Engineer: The target is secondary thiamine-phosphate synthase enzyme from Alphaproteobacteria.

Target sequence: MKQEFFDVMVDTPGKSLRDISGVIQREVSDRGFDSGLLTIWCVHTGAALLVQANADEQVTADIEAFFEELVPKVPGKYRHKPTEDDNAPSHLRSLLTQTQISIPVEQGRLPLGKVQSLFLFEHREAPKTRTLKVHYIGA

Starting nanobody, numbered sequentially like the target: QVQLVESGGALVQPGGSLRLSCAASGFSVSGLTVRWYRQAPGKEREWVAGMYPDPSIRSYEDSVKGRFTISRDDARNTVYLQMNSLKPEDTAVYYCNVLKDRHYWGQGTQVTVSS

The two are predicted to dock like this:
């Protein structure tokens, strides 16, 4: 039984869904992770993790439109006193999205469906660098 | 064929900085994952950092995160490892590596952190 940790750093250009599936699978393969549990933890409140469709840009566009309608950046709308306009909206987006994802490793592979990807969902408008903590336990 | 040549290793004092280079030929550094490894005397070779085809994504071993930065120059077909706040435990031979049909390694470059 092994236990390993590593960080993945992602530069985001602003609000976006960033596919990290290939990077995570590559690390699983190169480290010889065969059978176990892999957990990814986003150490930021302005970004989130999700599994979503990877082949349809319309789904991504609809996701962004949904959140813009639900949690708009509007002067005076929020009581939180931020240094940046999109701070309060990003906290609310994070309330509705995931801080972490746990994924099985089976025979050295993440069992993602054909059209599924792991995404980092950036909630902030300004470019950011995001840290993901990756933890594996298994064989 | 695939070749990797590391350079930039030196003797530095604790707290110092170095930049290592991994010059590649036989493939484009933007097309494959390029990794840095290190091997201290009497120890197994250990992974340090990864550079992916998408340069906005990088990975680091926990003990070097925040001190080491991996980067890439596509025009020079070279991957770099910027090492800051060096500690005696960073003393090792540093190798770059790619996996294509098999693992390819350079000859390594020696980094020594000692007063």
């Amino acid at each position: 039984m092994k236990q390993e940790f590593f960080d993945v750093m992602v530069d985001t250009p602003g609000k976006s869904l960033r596919d990290i599936s290939g990077v995570i699978q590559r690390e699983v393969s190169d480290r010889g992770f065969d059978s176990g549990l892999l957990t990814i933890w986003c150490v930021h409140t302005g970004a989130a993790l999700l599994v979503q469709a990877n082949a349809d840009e319309q789904v991504t566009a609809d996701i962004e439109a949904f959140f813009e309608e639900l949690v708009p950046k509007v002067p005076g709308k929020y009581r939180h006193k931020p240094t940046e306009d999109d701070n309060a909206p990003s906290h609310l987006r994070s309330l509705l999205t995931q801080t972490q994802i746990s994924i099985p490793v089976e025979q050295g592979r993440l069992p993602l469906g054909k059209v599924q990807s792991l995404f980092l969902f950036e909630h902030r408008e300004a470019p950011k660098t995001r840290t993901l903590k990756v933890h594996y336990i298994g064989a | 064929q695939v070749q990797l040549v590391e350079s930039g290793g030196a003797l530095v004092q604790p707290g110092g900085s170095l930049r290592l280079s991994c010059a590649a030929s036989g493939f484009s550094v933007s097309g494959l994952t390029v990794r840095w490894y290190r091997q201290a005397p009497g120890k197994e070779r250990e992974w340090v950092a990864g550079m992916y085809p998408d340069p906005s994504i990088r990975s680091y071993e926990d003990s070097v995160k925040g001190r080491f930065t991996i980067s890439r120059d596509d025009a020079r077909n070279t991957v770099y490892l910027q090492m800051n706040s060096l500690k005696p435990e960073d003393t090792a031979v540093y190798y770059c590596n790619v996996l294509k049909d098999r693992h390819y390694w350079g000859q390594g470059t020696q980094v020594t952190v000692s007063s």

Analyst: All the structures and binding effects here come from computation, not measurement.

Engineer: What happens when the binder's threonine 33 goes to isoleucine in CDR1, with tyrosine 52 to asparagine and isoleucine 57 to leucine in CDR2?

Analyst: Predicted affinity falls sharply, and no reliable pose emerges. Originally, Tyr52 lies against the target's helix at Val23 and Glu27, hydrogen-bonding to the latter. Ile57 touches target Val10 and Val23, while Thr33 grazes Arg26. Losing the aromatic ring may hurt, but the mutations can't be separated.

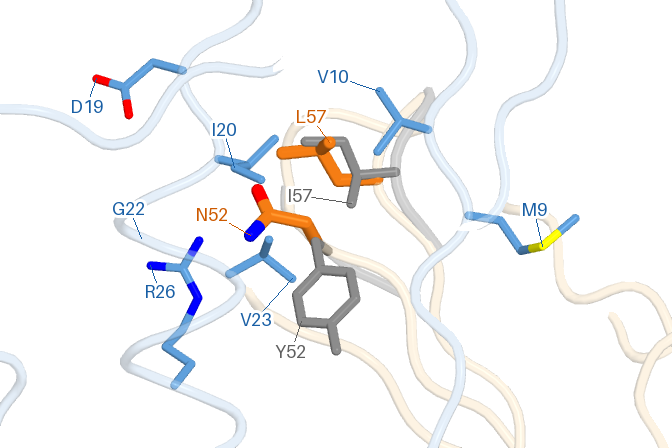
Isoleucine 57 to leucine and tyrosine 52 to asparagine near target Val10, Val23 and Arg26, with old side chains gray, new ones orange and target residues blue. Only one of the repeated predictions is pictured each time, with dashes for its possible hydrogen bonds; the description keeps to bonds found in a majority of the models.

Engineer: What about arginine 35 to valine, in CDR1?

Analyst: Again predicted affinity falls steeply, with no dependable pose. Arg35 forms salt bridges with the target's Glu27 and Asp30. Short, nonpolar valine probably leaves those acids without a partner.

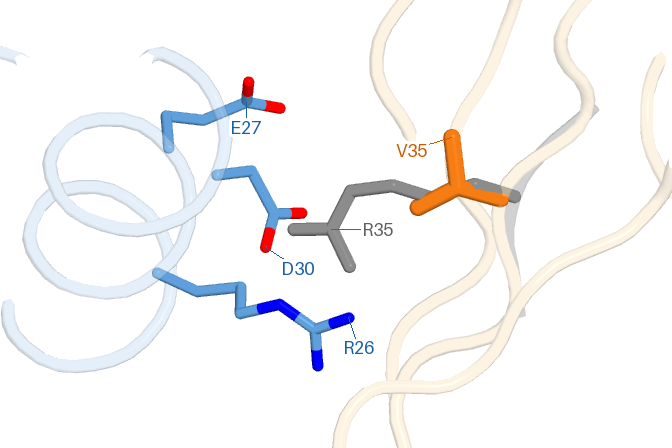
Arginine 35 to valine beside target Arg26, Glu27 and Asp30.

Engineer: And asparagine 97 to glutamate, in CDR3?

Analyst: Predicted affinity rises, making this the incumbent, our best design so far. Neither side chain holds a steady contact with the target, so contacts don't explain it. Attraction to the target's nearby Arg26 is one possibility.

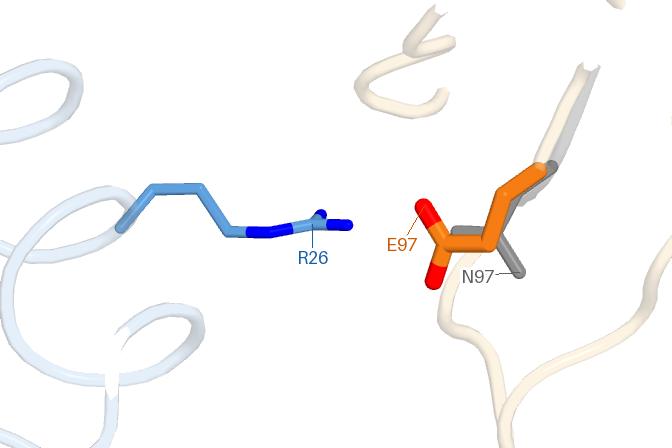
Asparagine 97 to glutamate, with target Arg26.

Engineer: Keeping Glu97, suppose we add arginine 35 to lysine and, in CDR2, arginine 58 to tyrosine.

Analyst: The pair raises predicted affinity, and both mutations join the incumbent. Lys35 preserves the salt bridges to target Glu27 and Asp30. Tyr58 keeps the backbone hydrogen bond to target Met9 and trades a salt bridge with Asp11 for a hydrogen bond, while resting against both residues. The binder's Glu97 now pairs with target Arg26, though its Trp47 and Ser59 lose some packing. This variant can't apportion the credit.

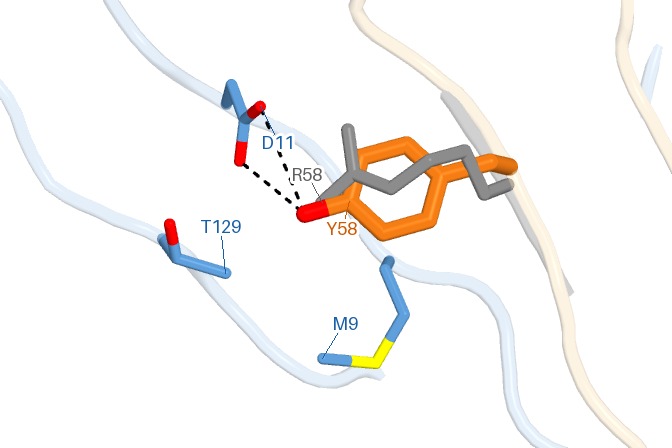
Arginine 58 to tyrosine beside target Met9, Asp11 and Thr129.

Engineer: How does tyrosine 58 to lysine compare?

Analyst: It brings a large fall in predicted affinity. Lys58 retains the backbone bond and forms a salt bridge with target Asp11, but the ring's packing against Met9 and Asp11 disappears. Covering this strand seems to matter more than pairing with its charge.

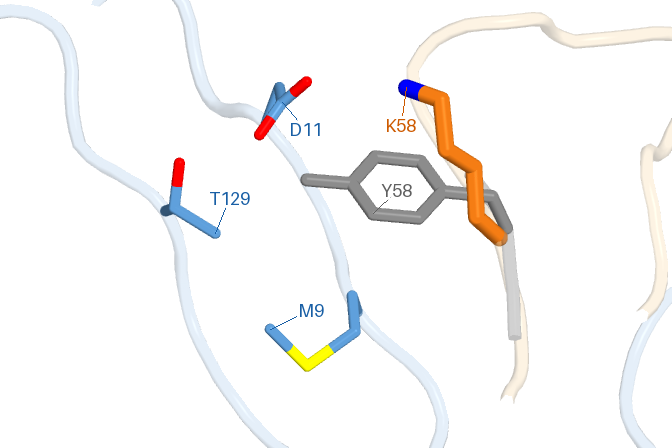
Tyrosine 58 to lysine beside target Met9, Asp11 and Thr129.

Engineer: Back on the incumbent, what does aspartate 54 to asparagine do in CDR2?

Analyst: Predicted affinity falls. Asp54 makes a salt bridge with the target's Arg18, which neutral asparagine only brushes. Their shapes are similar, so the lost charge is the likely cause.

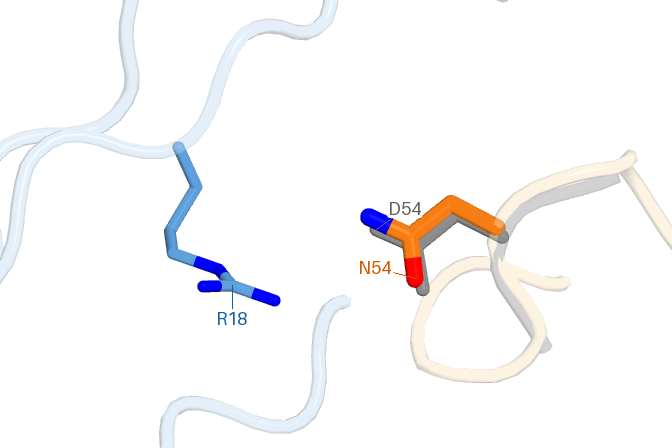
Aspartate 54 to asparagine, with target Arg18.

Engineer: Take tyrosine 52 to tryptophan, serine 56 to alanine and isoleucine 57 to valine together, all in CDR2.

Analyst: Predicted affinity falls a long way. Trp52 still covers target Val23 and Glu27 but loses the hydrogen bond to Glu27. Ala56 gives up serine's hydrogen bond to target Arg18. Val57 still reaches target Val10 and Val23, with a smaller side chain. Any of these could contribute.

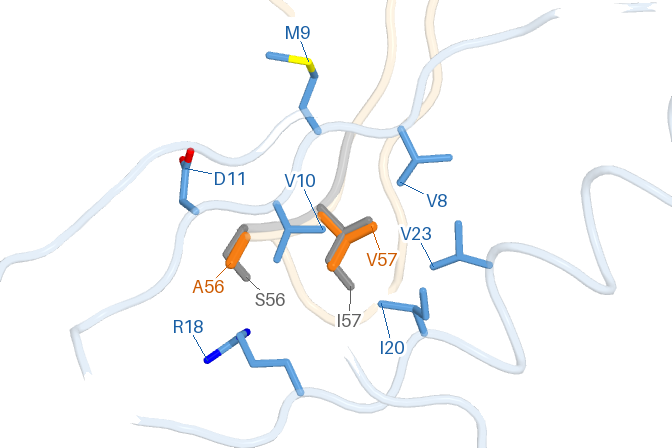
Isoleucine 57 to valine and serine 56 to alanine near target Val10, Asp11, Arg18 and Val23.

Engineer: And serine 56 to alanine alone?

Analyst: Predicted affinity holds about level, and the incumbent keeps serine. Alanine preserves the backbone hydrogen bond and packing with target Asp11, so the hydroxyl's bond to Arg18 looks dispensable. That points toward position 52, position 57 or the combination for the previous fall.

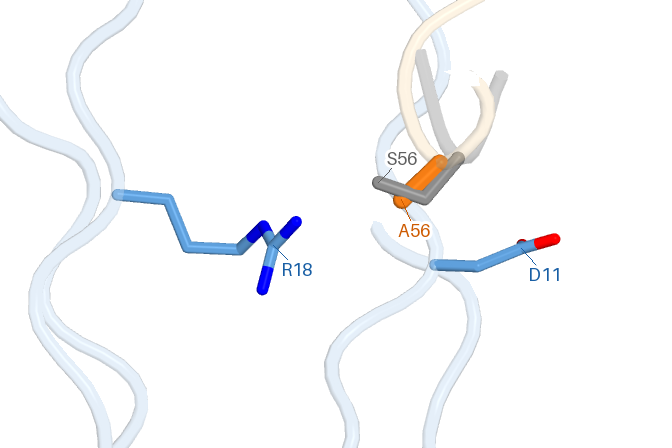
Serine 56 to alanine beside target Asp11 and Arg18.

Engineer: What about just tyrosine 52 to isoleucine?

Analyst: The fall in predicted affinity is severe, and the binder has no convincing placement. Isoleucine offers neither a flat ring against target Val23 and Glu27 nor a hydroxyl for Glu27. Being hydrophobic is apparently not enough here.

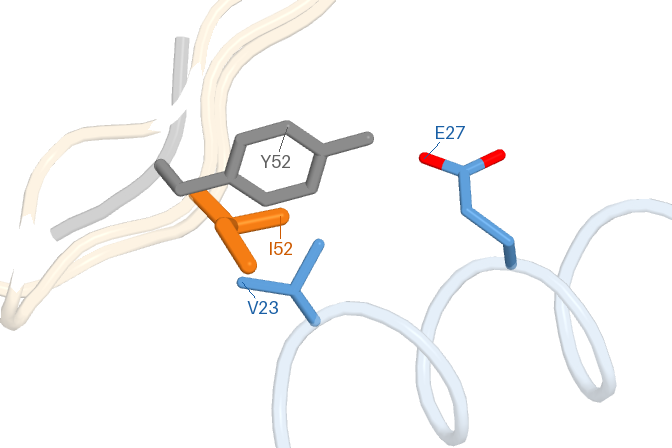
Tyrosine 52 to isoleucine near target Val23 and Glu27, with the variant laid onto the earlier design's pose.

Engineer: Consider tyrosine 52 to tryptophan, with aspartate 54 to phenylalanine and serine 56 to aspartate.

Analyst: Predicted affinity falls heavily, and the binder adopts a different pose. Trp52 leaves the target's helix for Asp11, Thr12 and Pro13. Phe54 meets target Asp19 in place of the old salt bridge to Arg18, and Asp56 has no lasting contact. The new contacts apparently don't compensate for the old arrangement.

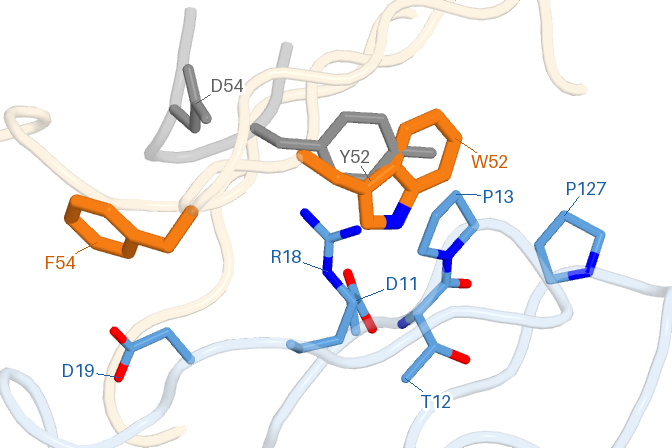
Tyrosine 52 to tryptophan and aspartate 54 to phenylalanine near target Asp11, Thr12, Pro13 and Asp19, with the old binder laid onto the new pose.

Engineer: What if we take lysine 35 back to arginine?

Analyst: Predicted affinity falls markedly, so Lys35 stays. Both residues form salt bridges with target Glu27 and Asp30. Arginine's broader tip sits near the like-charged Arg31 of the target, whereas lysine sits near Arg26. Fit or repulsion may be responsible, but the contacts hardly explain so large a difference.

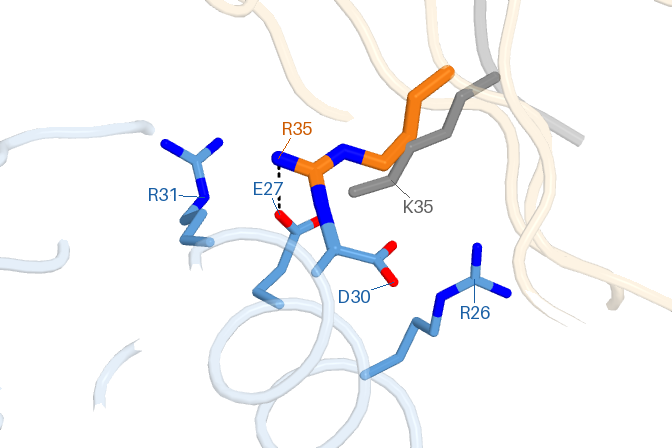
Lysine 35 to arginine among target Arg26, Glu27, Asp30 and Arg31.

Engineer: How about serine 56 to aspartate, tyrosine 58 to arginine and, in CDR3, lysine 100 to arginine?

Analyst: This variant's predicted affinity falls. Asp56 gains a salt bridge with target Arg18 but puts its negative charge beside Asp11. Arg58 pairs with Asp11 and loses the ring's packing, much as lysine does. Position 100 has no steady contact either way. Repulsion and lost packing are both plausible causes.

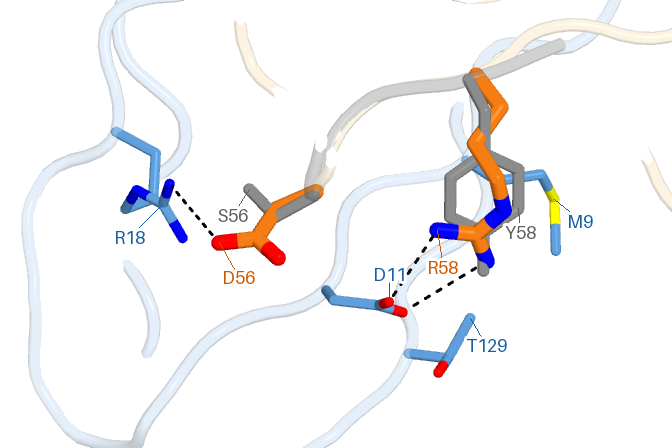
Tyrosine 58 to arginine and serine 56 to aspartate near target Met9, Asp11 and Arg18.

Engineer: And tyrosine 52 to aspartate with serine 56 to lysine?

Analyst: A steep fall in predicted affinity follows, without a trustworthy pose. In the incumbent's arrangement, Asp52 would face the target's acidic Glu27, and Lys56 would approach its basic Arg18. Either could repel, and the tyrosine ring is gone too.

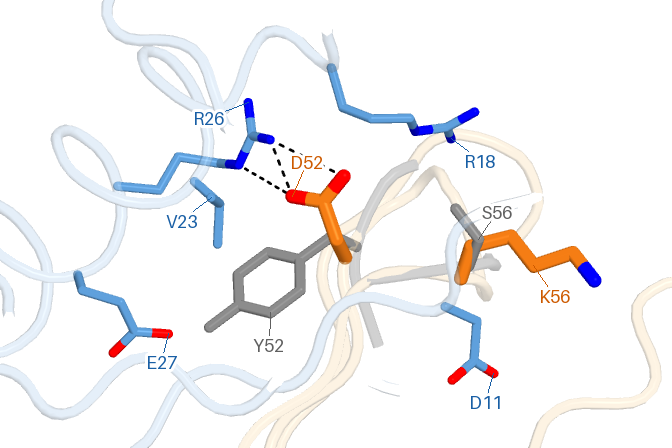
Serine 56 to lysine and tyrosine 52 to aspartate near target Asp11, Arg18, Val23 and Glu27.

Engineer: What comes of threonine 33 to leucine, lysine 35 to histidine and serine 56 to glycine?

Analyst: Predicted affinity rises strongly, and all three enter the incumbent. Thr33 contacts only target Arg26, whereas Leu33 spreads across Arg26, Glu27 and Asp30. His35 replaces the salt bridges to Glu27 and Asp30 with hydrogen bonds and leans on Asp30. Probably being neutral, it may suit acids flanked by arginines. Gly56 keeps just the backbone bond to target Asp11.

Elsewhere, the binder's Pro53 settles against target Arg26 and its Asp54 against Val23, while the Asp54 salt bridge to Arg18 and the Glu97 one to Arg26 disappear. A closer fit along the helix may explain the gain, but no mutation is isolated.

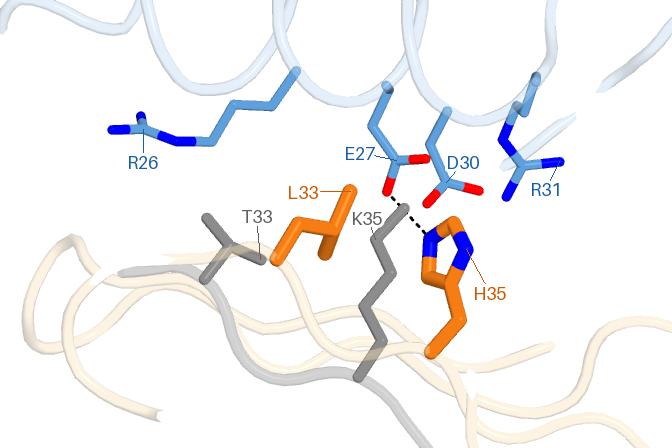
Lysine 35 to histidine and threonine 33 to leucine beside target Arg26, Glu27, Asp30 and Arg31.

Engineer: From there, what about glycine 31 to lysine in CDR1, isoleucine 57 to leucine and glutamate 97 to asparagine?

Analyst: Predicted affinity falls substantially. Gly31 grazes target Arg26, while Lys31 finds no steady partner. Leu57 touches the same target residues as isoleucine, Val10, Arg18 and Val23. Asn97 even removes a like-charge approach to target Asp30. These contacts don't account for the fall, though the direction agrees with the earlier preference for Glu97.

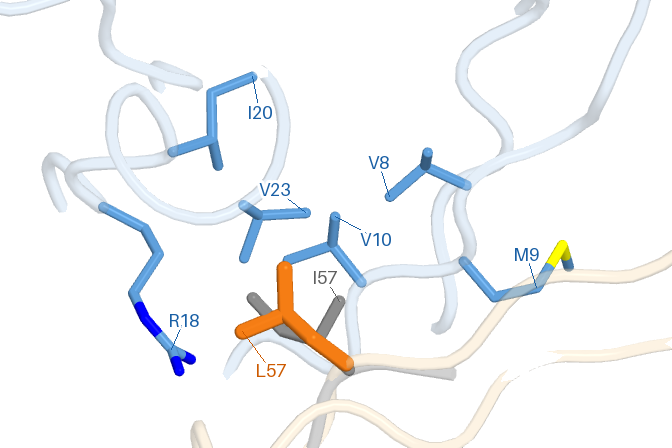
Isoleucine 57 to leucine near target Val10, Arg18 and Val23.

Engineer: Suppose leucine 33 goes to threonine, with proline 55 to glycine in CDR2 and tyrosine 58 to arginine.

Analyst: Predicted affinity falls far below the incumbent's, and the pose is unresolved. The variant gives up the leucine covering the target's helix and the ring against its Met9. Glycine may also loosen the loop where Pro55's backbone hydrogen-bonds to target Arg18.

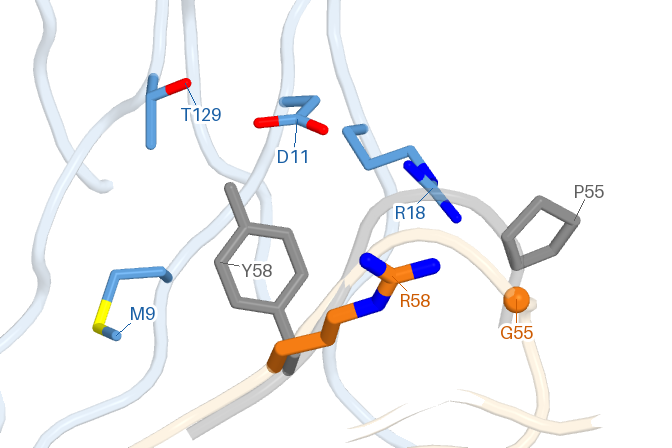
Tyrosine 58 to arginine and proline 55 to glycine near target Met9, Asp11 and Arg18, with the variant laid onto the earlier design's pose.

Engineer: What of glycine 31 to glutamine, tyrosine 58 to lysine and, in CDR3, leucine 99 to asparagine?

Analyst: There is a large fall in predicted affinity, with no credible pose. Leu99 rests on target Ser29 and Asp30 in the incumbent, and polar asparagine may fit there less well. Lys58 is already unfavorable alone in an earlier variant, so it is a suspect, while Gln31's part is unknown.

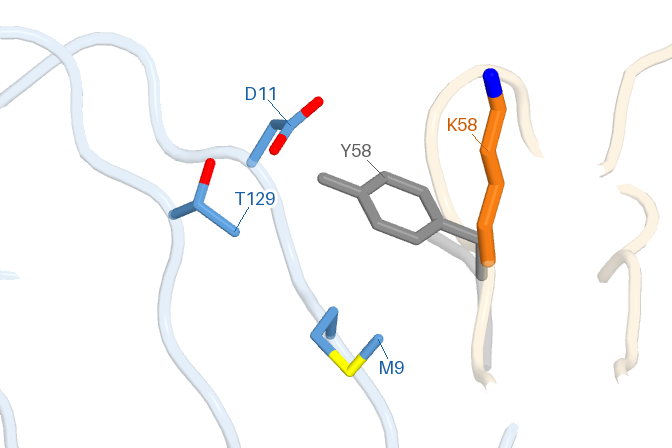
Tyrosine 58 to lysine near target Met9, Asp11 and Thr129, with the variant laid onto the earlier design's pose.

Engineer: And proline 55 to alanine, glycine 56 to aspartate and tyrosine 58 to arginine?

Analyst: Predicted affinity falls sharply, and the placement is uncertain. All three positions hold backbone hydrogen bonds in the incumbent, to target Arg18, Asp11 and Met9 respectively. Replacing proline and glycine could reshape the loop, on top of adding an acid near Asp11 and removing the ring.

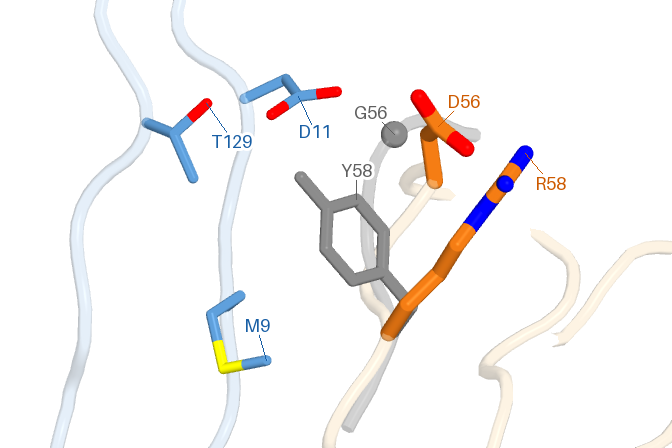
Tyrosine 58 to arginine and glycine 56 to aspartate near target Met9, Asp11 and Thr129, with the variant laid onto the earlier design's pose.

Engineer: Which design comes out best overall?

Analyst: The one carrying Leu33, His35, Gly56, Tyr58 and Glu97. Its predicted affinity is far above the starting design's, and its interface is modelled with confidence.

Its sequence: QVQLVESGGALVQPGGSLRLSCAASGFSVSGLLVHWYRQAPGKEREWVAGMYPDPGIYSYEDSVKGRFTISRDDARNTVYLQMNSLKPEDTAVYYCEVLKDRHYWGQGTQVTVSS

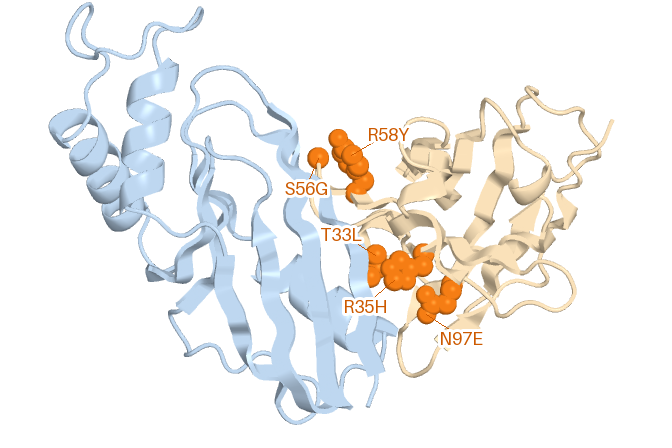
The whole final complex, with the target pale blue, the binder pale orange and side chains that differ from the start as orange spheres.

Engineer: So what does this target want from a binder?

Analyst: The predictions favor gripping a strand and its neighboring helix together. Along the target's strand, that means backbone hydrogen bonds to Met9 and Asp11, the binder's Tyr58 covering both, and a small, uncharged residue at 56. Ile57 spans target Val10 and Val23, though it is never varied alone.

On the helix, they favor the binder's Tyr52, with its ring against Val23 and its hydroxyl toward Glu27. Position 35 suits a polar partner for target Glu27 and Asp30, with histidine alongside Leu33 in the best combination. Acids at binder positions 54 and 97 are each favored in earlier backgrounds, and Asp54 pairs with target Arg26 in the final model.

The predictions argue against replacing Tyr52, putting lysine or probably arginine at 58, and using valine or arginine at 35. Here, an added salt bridge seems a poor trade for a side chain that fits the surface.